Designing a minibinder against bacterial peptidase M15

Target, peptidase M15: MTMMLSPHFSLAEFQVTNTGLPNVAGPTARSRMTALCHEVLEPLREDLGQPVHVTSGYRSREVNEEVNGSKTSQHMAGEAADIAVDGAPARDIAAAIVRLGLPFDQVIWYDPERGGHVHVSYTSRWNPRRQVLHAPAAGGYTEGL

Starting minibinder: MPLRFRNRAEIVEYLLERPMNGDFYEQFEASVEKHGRERAFELFARSLEDGDYSEAELREFREFLEAFDSFLQ

Computed backbone of the complex, before any changes:
């Protein structure tokens, strides 16, 4: 059994890792993940009319180091999720987040060669950047859709 | 009395009352499969010391971790 962060998103799916390393979120991170689900992921899911799969959510320090994540990754704070929707290109998912005016801090959409997913974050720790980035196959990042 | 499990059915019944421990249980079991019992215990015990958990959560997770490790022996 697992805790539900919101009607369609569970704590367990946010904590999935293939590393075998500990990845159990504490109460502050759980509260932030709950807010991300309610403010961004649930409205997005409703608009798209199909499941939004969380492929990476919370990252403990150990997990983040194992995957070579940034020391300041919002995944460690419980503020970010990598998501995918069956049959939807990453760009279309990112465009929906922007079109809906959802209160994101950062959205990054990745070309298929770099995973083909969307990284989305929500934060109440600062004024949101409302940053939209593209991670193209060639590497690096560019602004926008 | 220290928490102790005699079989997996007792673990399942214990976890039904504690959704957070269910996630902990699944992760620890996967860690044992991947890294072995001793390494998994070290990883998870250290994670509890470094993690941002409430005192009540720490007490509960430590108790469960030790009981489950003993069960695996």
């Amino acid at each position: 059994m697992t805790m539900m962060l919101s009607p369609h998103f569970s704590l367990a799916e946010f904590q999935v890792t293939n590393t075998g390393l500990p990845n159990v979120a504490g109460p502050t991170a759980r509260s932030r993940m709950t807010a991300l689900c309610h403010e961004v992921l649930e409205p997005l899911r409703e608009d798209l009319g199909q499941p939004v799969h969380v492929t990476s959510g919370y990252r403990s320090r150990e997990v983040n180091e194992e995957v070579n994540g940034s020391k300041t990754s919002q995944h460690m704070a419980g503020e970010a999720a990598d998501i995918a929707v069956d049959g939807a290109p990453a760009r279309d998912i990112a465009a929906a987040i922007v079109r809906l005016g959802l209160p994101f801090d950062q959205v990054i959409w990745y070309d298929p060669e770099r995973g083909g997913h969307v990284h989305v974050s929500y934060t109440s720790r600062w004024n949101p950047r409302r940053q939209v980035l593209h991670a193209p196959a060639a590497g690096g990042y560019t602004e926008g859709l | 009395m220290p928490l102790r499990f005699r079989n997996r059915a007792e673990i399942v019944e214990y976890l039904l009352e504690r959704p957070m421990n269910g996630d902990f249980y699944e992760q620890f079991e996967a860690s044992v499969e991947k890294h072995g019992r001793e390494r998994a215990f070290e990883l998870f015990a250290r994670s509890l010391e470094d993690g941002d958990y409430s005192e009540a959560e720490l007490r509960e997770f430590r108790e469960f971790l030790e009981a489950f490790d003993s069960f695996l022996q």

All structures and changes in binding described here were computed, not measured.

The first candidate, p.Gln27Ile, came out far behind the starting design in the prediction. Gln27, in binder helix 2, had rested against target Asn23 and hydrogen-bonded to its backbone. Isoleucine's side chain cannot make that bond, which may explain why no reliable complex emerged.

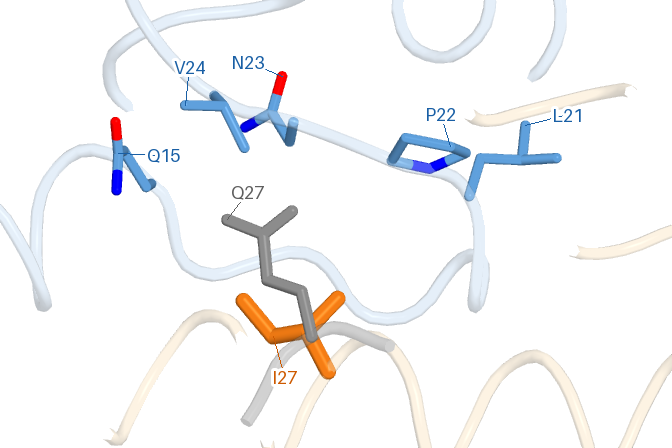
The p.Gln27Ile site near target Pro22 and Asn23, with the old side chain gray, the new one orange and the target's residues blue. The close-ups each come from a single predicted structure, whose polar contacts are dashed; the discussion ignores those that don't recur across predictions.

Combining p.His35Leu, p.Ser47Trp and p.Ser54Trp gave a large predicted loss and an uncertain placement. Binder His35 had hydrogen-bonded to the backbone of target Thr19, Ser47 had lain against target Pro22, and Ser54 had grazed target Pro27. Either the missing bond or the tryptophans' bulk could have been responsible.

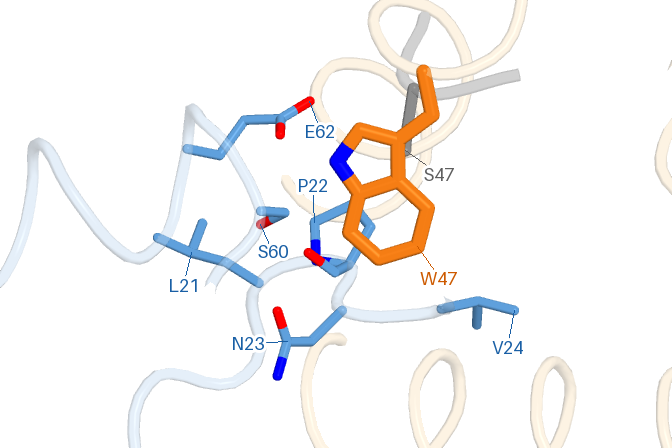
The p.Ser47Trp substitution laid onto the earlier pose, near target Leu21, Pro22 and Asn23.

With p.Gln27Asn, p.Lys34Tyr and p.Phe44Tyr, the candidate scored far below the incumbent, still the starting design. No dependable pose was found. Asparagine may have been too short to reach target Asn23, while the tyrosines replaced a lysine bonded to the backbone of target Asn18 and a nonpolar ring against target Leu21 and Pro22.

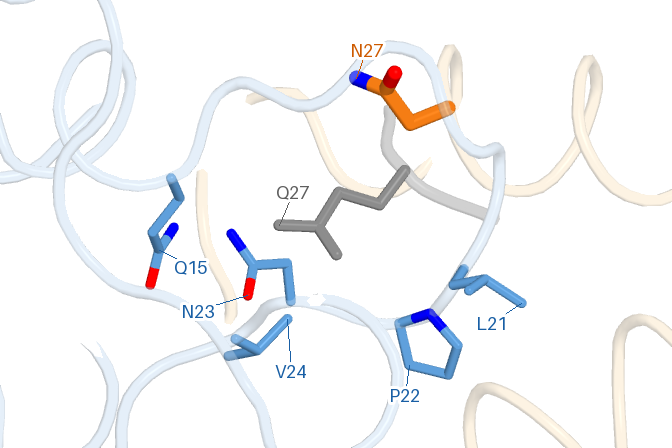
The p.Gln27Asn substitution laid onto the earlier pose, near target Pro22 and Asn23.

The substitution p.Met20Tyr came out behind in the prediction. In binder helix 2, methionine had touched target Leu11 and Arg30. Tyrosine kept these neighbors, reached Val24, and hydrogen-bonded to Arg30 and the Ala25 backbone, while binder Asp23 lost its bond to target Gln15. Extra contacts evidently did not guarantee a better fit.

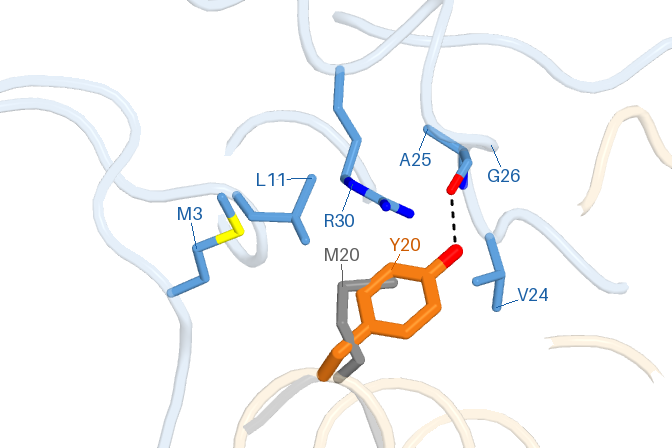
The p.Met20Tyr site with target Leu11, Val24, Ala25 and Arg30.

Next, p.Phe24Leu brought a large predicted gain and became the incumbent. Both side chains at this helix 2 position only brushed target Val24. Binder Asp50 no longer sat near the like charge of target Glu62, although binder Asp23 lost its bond to target Gln15. The smaller leucine may have let the helices settle more favorably, but its own contacts did not explain the gain.

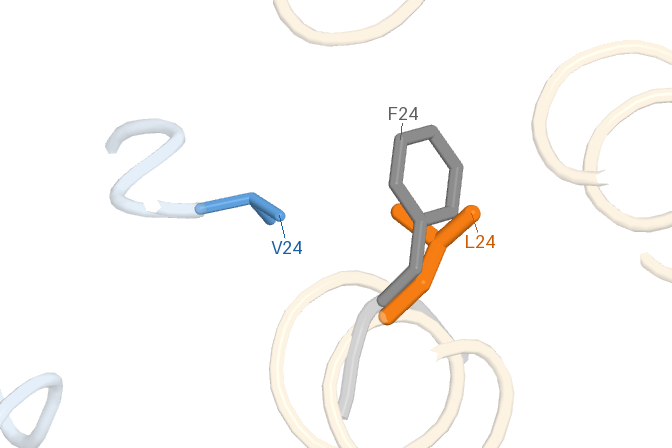
The p.Phe24Leu site beside target Val24.

A candidate carrying p.Leu43Ile scored far below this incumbent. Leu43, in binder helix 3, had nestled against target Leu21 and Pro22, and isoleucine left the binder without a convincing placement. The two are equally large and nonpolar, so branching next to the backbone probably disturbed the fit or the helix.

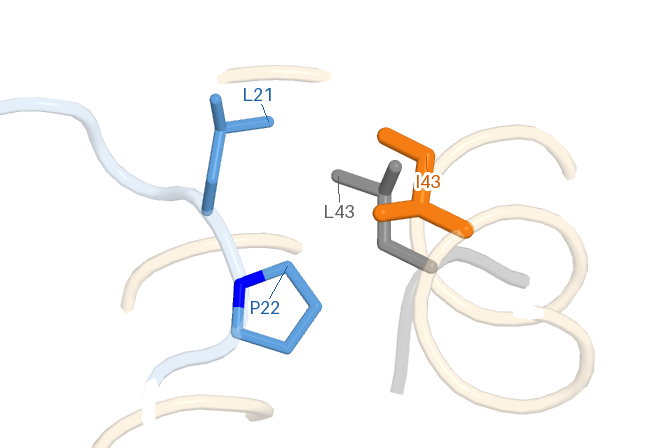
The p.Leu43Ile site with target Leu21 and Pro22.

Together, p.Met20Leu, p.Ala30Met and p.Phe61Leu came out ahead in the prediction, and all were carried forward. Binder position 20 exchanged target Met3 and Leu11 for Val24 while keeping Arg30. Binder Met30 reached target Asn18 and Gly20, where alanine had made no lasting contact, and Leu61 gave up phenylalanine's contact with target Val24. Binder Pro19 also gained target Met3, and Asp52 bonded to target Thr28. Broader coverage of the target loop may have helped, though no substitution could be credited alone.

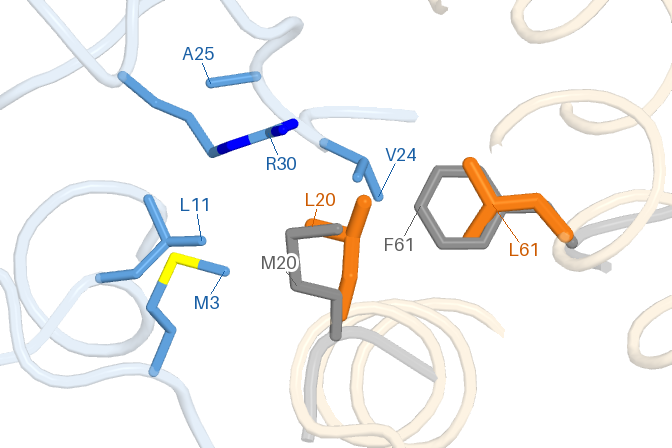
The p.Met20Leu and p.Phe61Leu sites with target Met3, Leu11, Val24 and Arg30.

A large predicted loss followed p.Leu20Tyr, p.Lys34His and p.Glu57Trp. Binder Leu20 and Glu57 had both met target Arg30, the glutamate through a salt bridge, and Lys34 had bonded to the backbone of target Asn18. Large rings near the arginine and the loss of a negative charge were plausible causes, but the modelled complex was too uncertain to say.

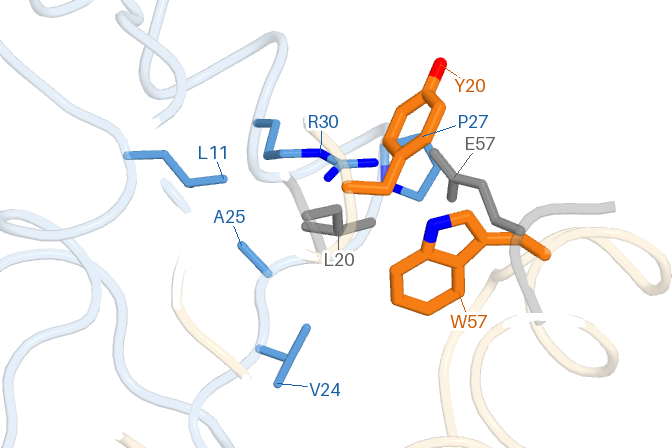
The p.Leu20Tyr and p.Glu57Trp sites with target Val24, Pro27 and Arg30.

The set p.Leu20Met, p.Glu29Ala and p.Glu57Met also fell far behind in the prediction. Binder Met20 kept target Arg30 but lost Val24, and position 29 had no persistent contact either way. Uncharged Met57, in helix 4, could not keep the salt bridge, and binder Tyr53 lost its bond to the backbone of target Val24. These polar losses may have contributed.

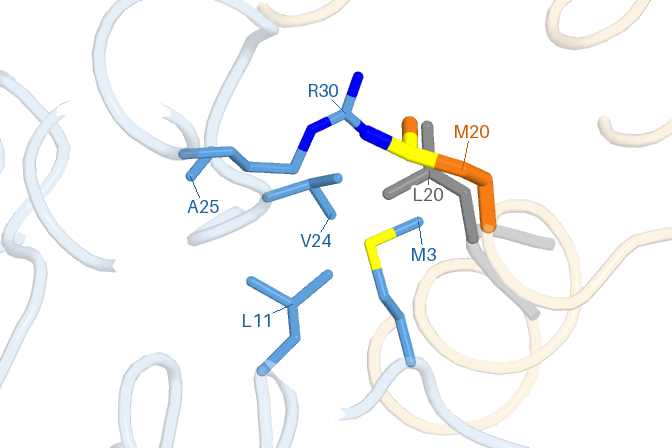
The p.Leu20Met site with target Leu11, Val24 and Arg30.

With p.Pro19Tyr, p.Leu24Ile and p.Lys34Asn, the candidate scored far below the incumbent. Binder Tyr19 abandoned proline's contacts with target Thr2 and Met3, and Ile24 pressed closer to target Val24. The shorter Asn34 lost the bond to target Asn18, and binder Ser31 lost its bond to target Gly20. New contacts from binder Asn21 and Leu48 apparently did not compensate.

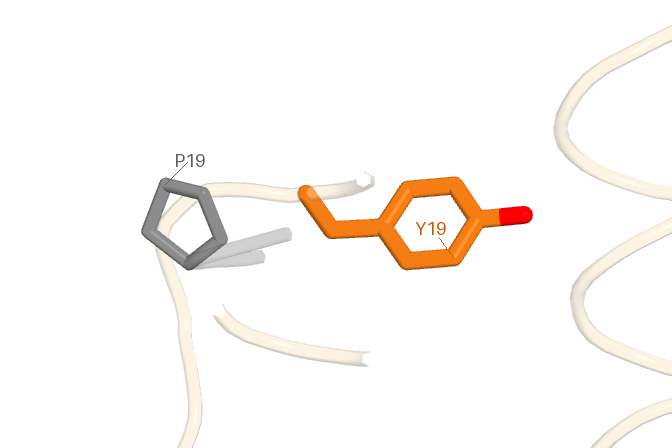
The p.Pro19Tyr site, with the old binder laid onto the new pose and no target residue close enough to draw.

On its own, p.Arg8Leu produced a large predicted loss. Neither residue at this position in binder helix 1 steadily touched the target, and binder Tyr53 even gained contact with target Val24. The contacts did not explain the result, although an effect on the binder's own fold was possible.

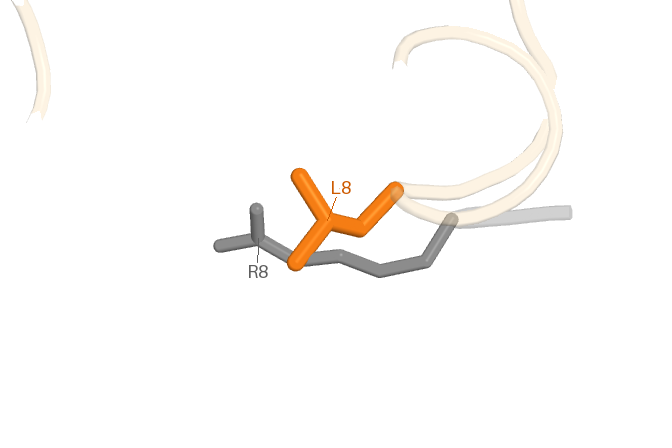
The p.Arg8Leu site, with the old binder laid onto the new pose and no target residue within drawing range.

The combination p.Lys34Leu, p.Tyr53Phe and p.Glu57Asp came out behind in the prediction. Binder Leu34 only skimmed the target loop, with no bond to Asn18. Phe53, in a binder loop, spread along target Val24 to Pro27 but lacked tyrosine's bond to the Val24 backbone. Asp57 kept its charge yet lost target Arg30, presumably for lack of reach.

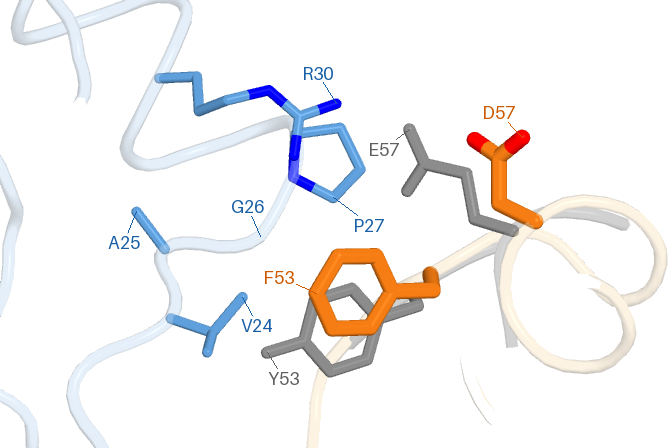
The p.Tyr53Phe and p.Glu57Asp sites with target Val24, Gly26, Pro27 and Arg30.

Tried on the current incumbent, p.Leu43Ile scored far below it. Leucine's contacts with target Leu21 and Pro22 again gave way to an unreliable pose, reinforcing the inference that shape mattered here as well as hydrophobicity.

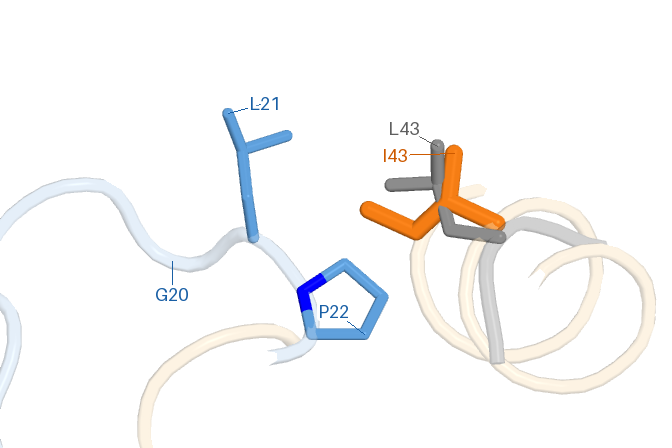
The p.Leu43Ile site with target Gly20, Leu21 and Pro22.

Introducing p.Asp23Glu, p.Phe44Trp and p.Ser47Asp led to a large predicted loss. The longer binder Glu23 touched target Ala12 instead of bonding to Thr2. Trp44 shifted from target Leu21 toward Val24, and Asp47 placed a charge against nonpolar target Pro22. Binder residues 19, 20 and 31 also shed contacts, suggesting that the larger side chains unsettled the fit.

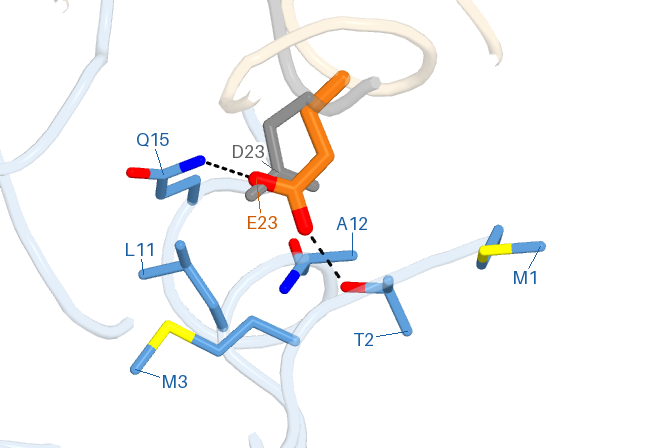
The p.Asp23Glu site with target Thr2, Ala12 and Gln15.

The candidate with p.Leu15Tyr, p.Pro19Leu and p.Asp52Met came out far behind in the prediction, with no trustworthy placement. Binder Leu15 had only grazed target Met1, but Pro19 had covered target Thr2 and Met3, and Asp52 had touched target Pro27 and bonded to Thr28. Methionine was poorly suited to that bond, though the blame could not be divided.

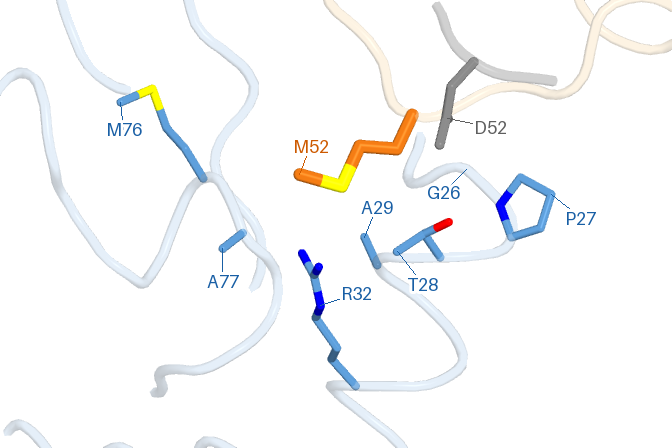
The p.Asp52Met site with target Pro27, Thr28 and Ala29.

The substitution p.Glu57Gln scored far below the incumbent. Glutamine preserved the side chain's size but removed its charge, leaving a glancing contact with target Pro27 in place of the salt bridge to Arg30. Binder Asp50 again approached target Glu62, and new backbone bonds from binder Asp52 and Tyr53 did not make up the difference. This was the clearest sign that the charge mattered.

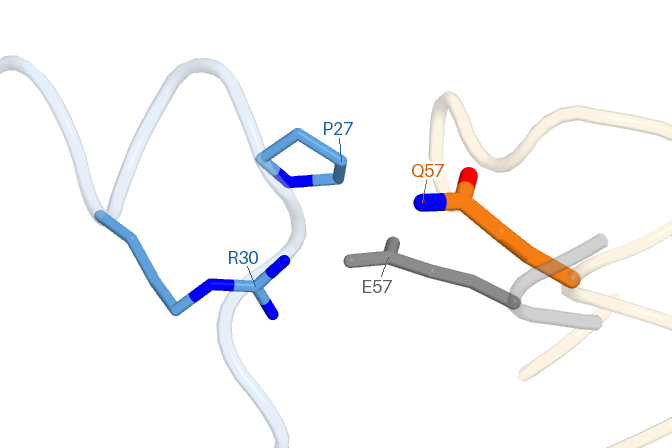
The p.Glu57Gln site with target Pro27 and Arg30.

The best design carried p.Met20Leu, p.Phe24Leu, p.Ala30Met and p.Phe61Leu. It came out far ahead of the start in the prediction, with a confidently modelled interface.

Final minibinder: MPLRFRNRAEIVEYLLERPLNGDLYEQFEMSVEKHGRERAFELFARSLEDGDYSEAELRELREFLEAFDSFLQ

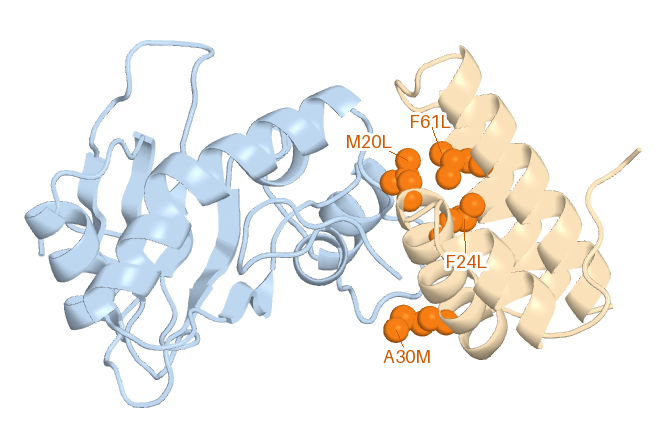
The final complex, with the target pale blue, the binder pale orange and side chains that differ from the start as orange spheres.

Overall, the predictions favored a binder that followed the target loop from Asn18 to Gly26 and hydrogen-bonded to its backbone. Binder Gln27, Ser31, Lys34, His35 and Tyr53 supplied those bonds, though only Gln27 was changed alone. Nonpolar Leu43 and Phe44, with small Ser47, covered target Leu21 and Pro22, and Met30 lay along target Asn18 and Gly20. Target Arg30 was best served by a long, negative glutamate at binder position 57, with Leu20 alongside. At the edges, binder Pro19 and Asp23 met target Thr2, and Asp52 met target Thr28. Leucine was strongly preferred to phenylalanine at binder position 24.

The predictions argued against isoleucine at binder positions 27 and 43, tyrosine at 20, a neutral residue at 57 and leucine in place of Arg8. Less certainly, they disfavored bulkier residues against target Pro22, bringing binder Asp50 near target Glu62, and trading backbone hydrogen bonds for nonpolar contact.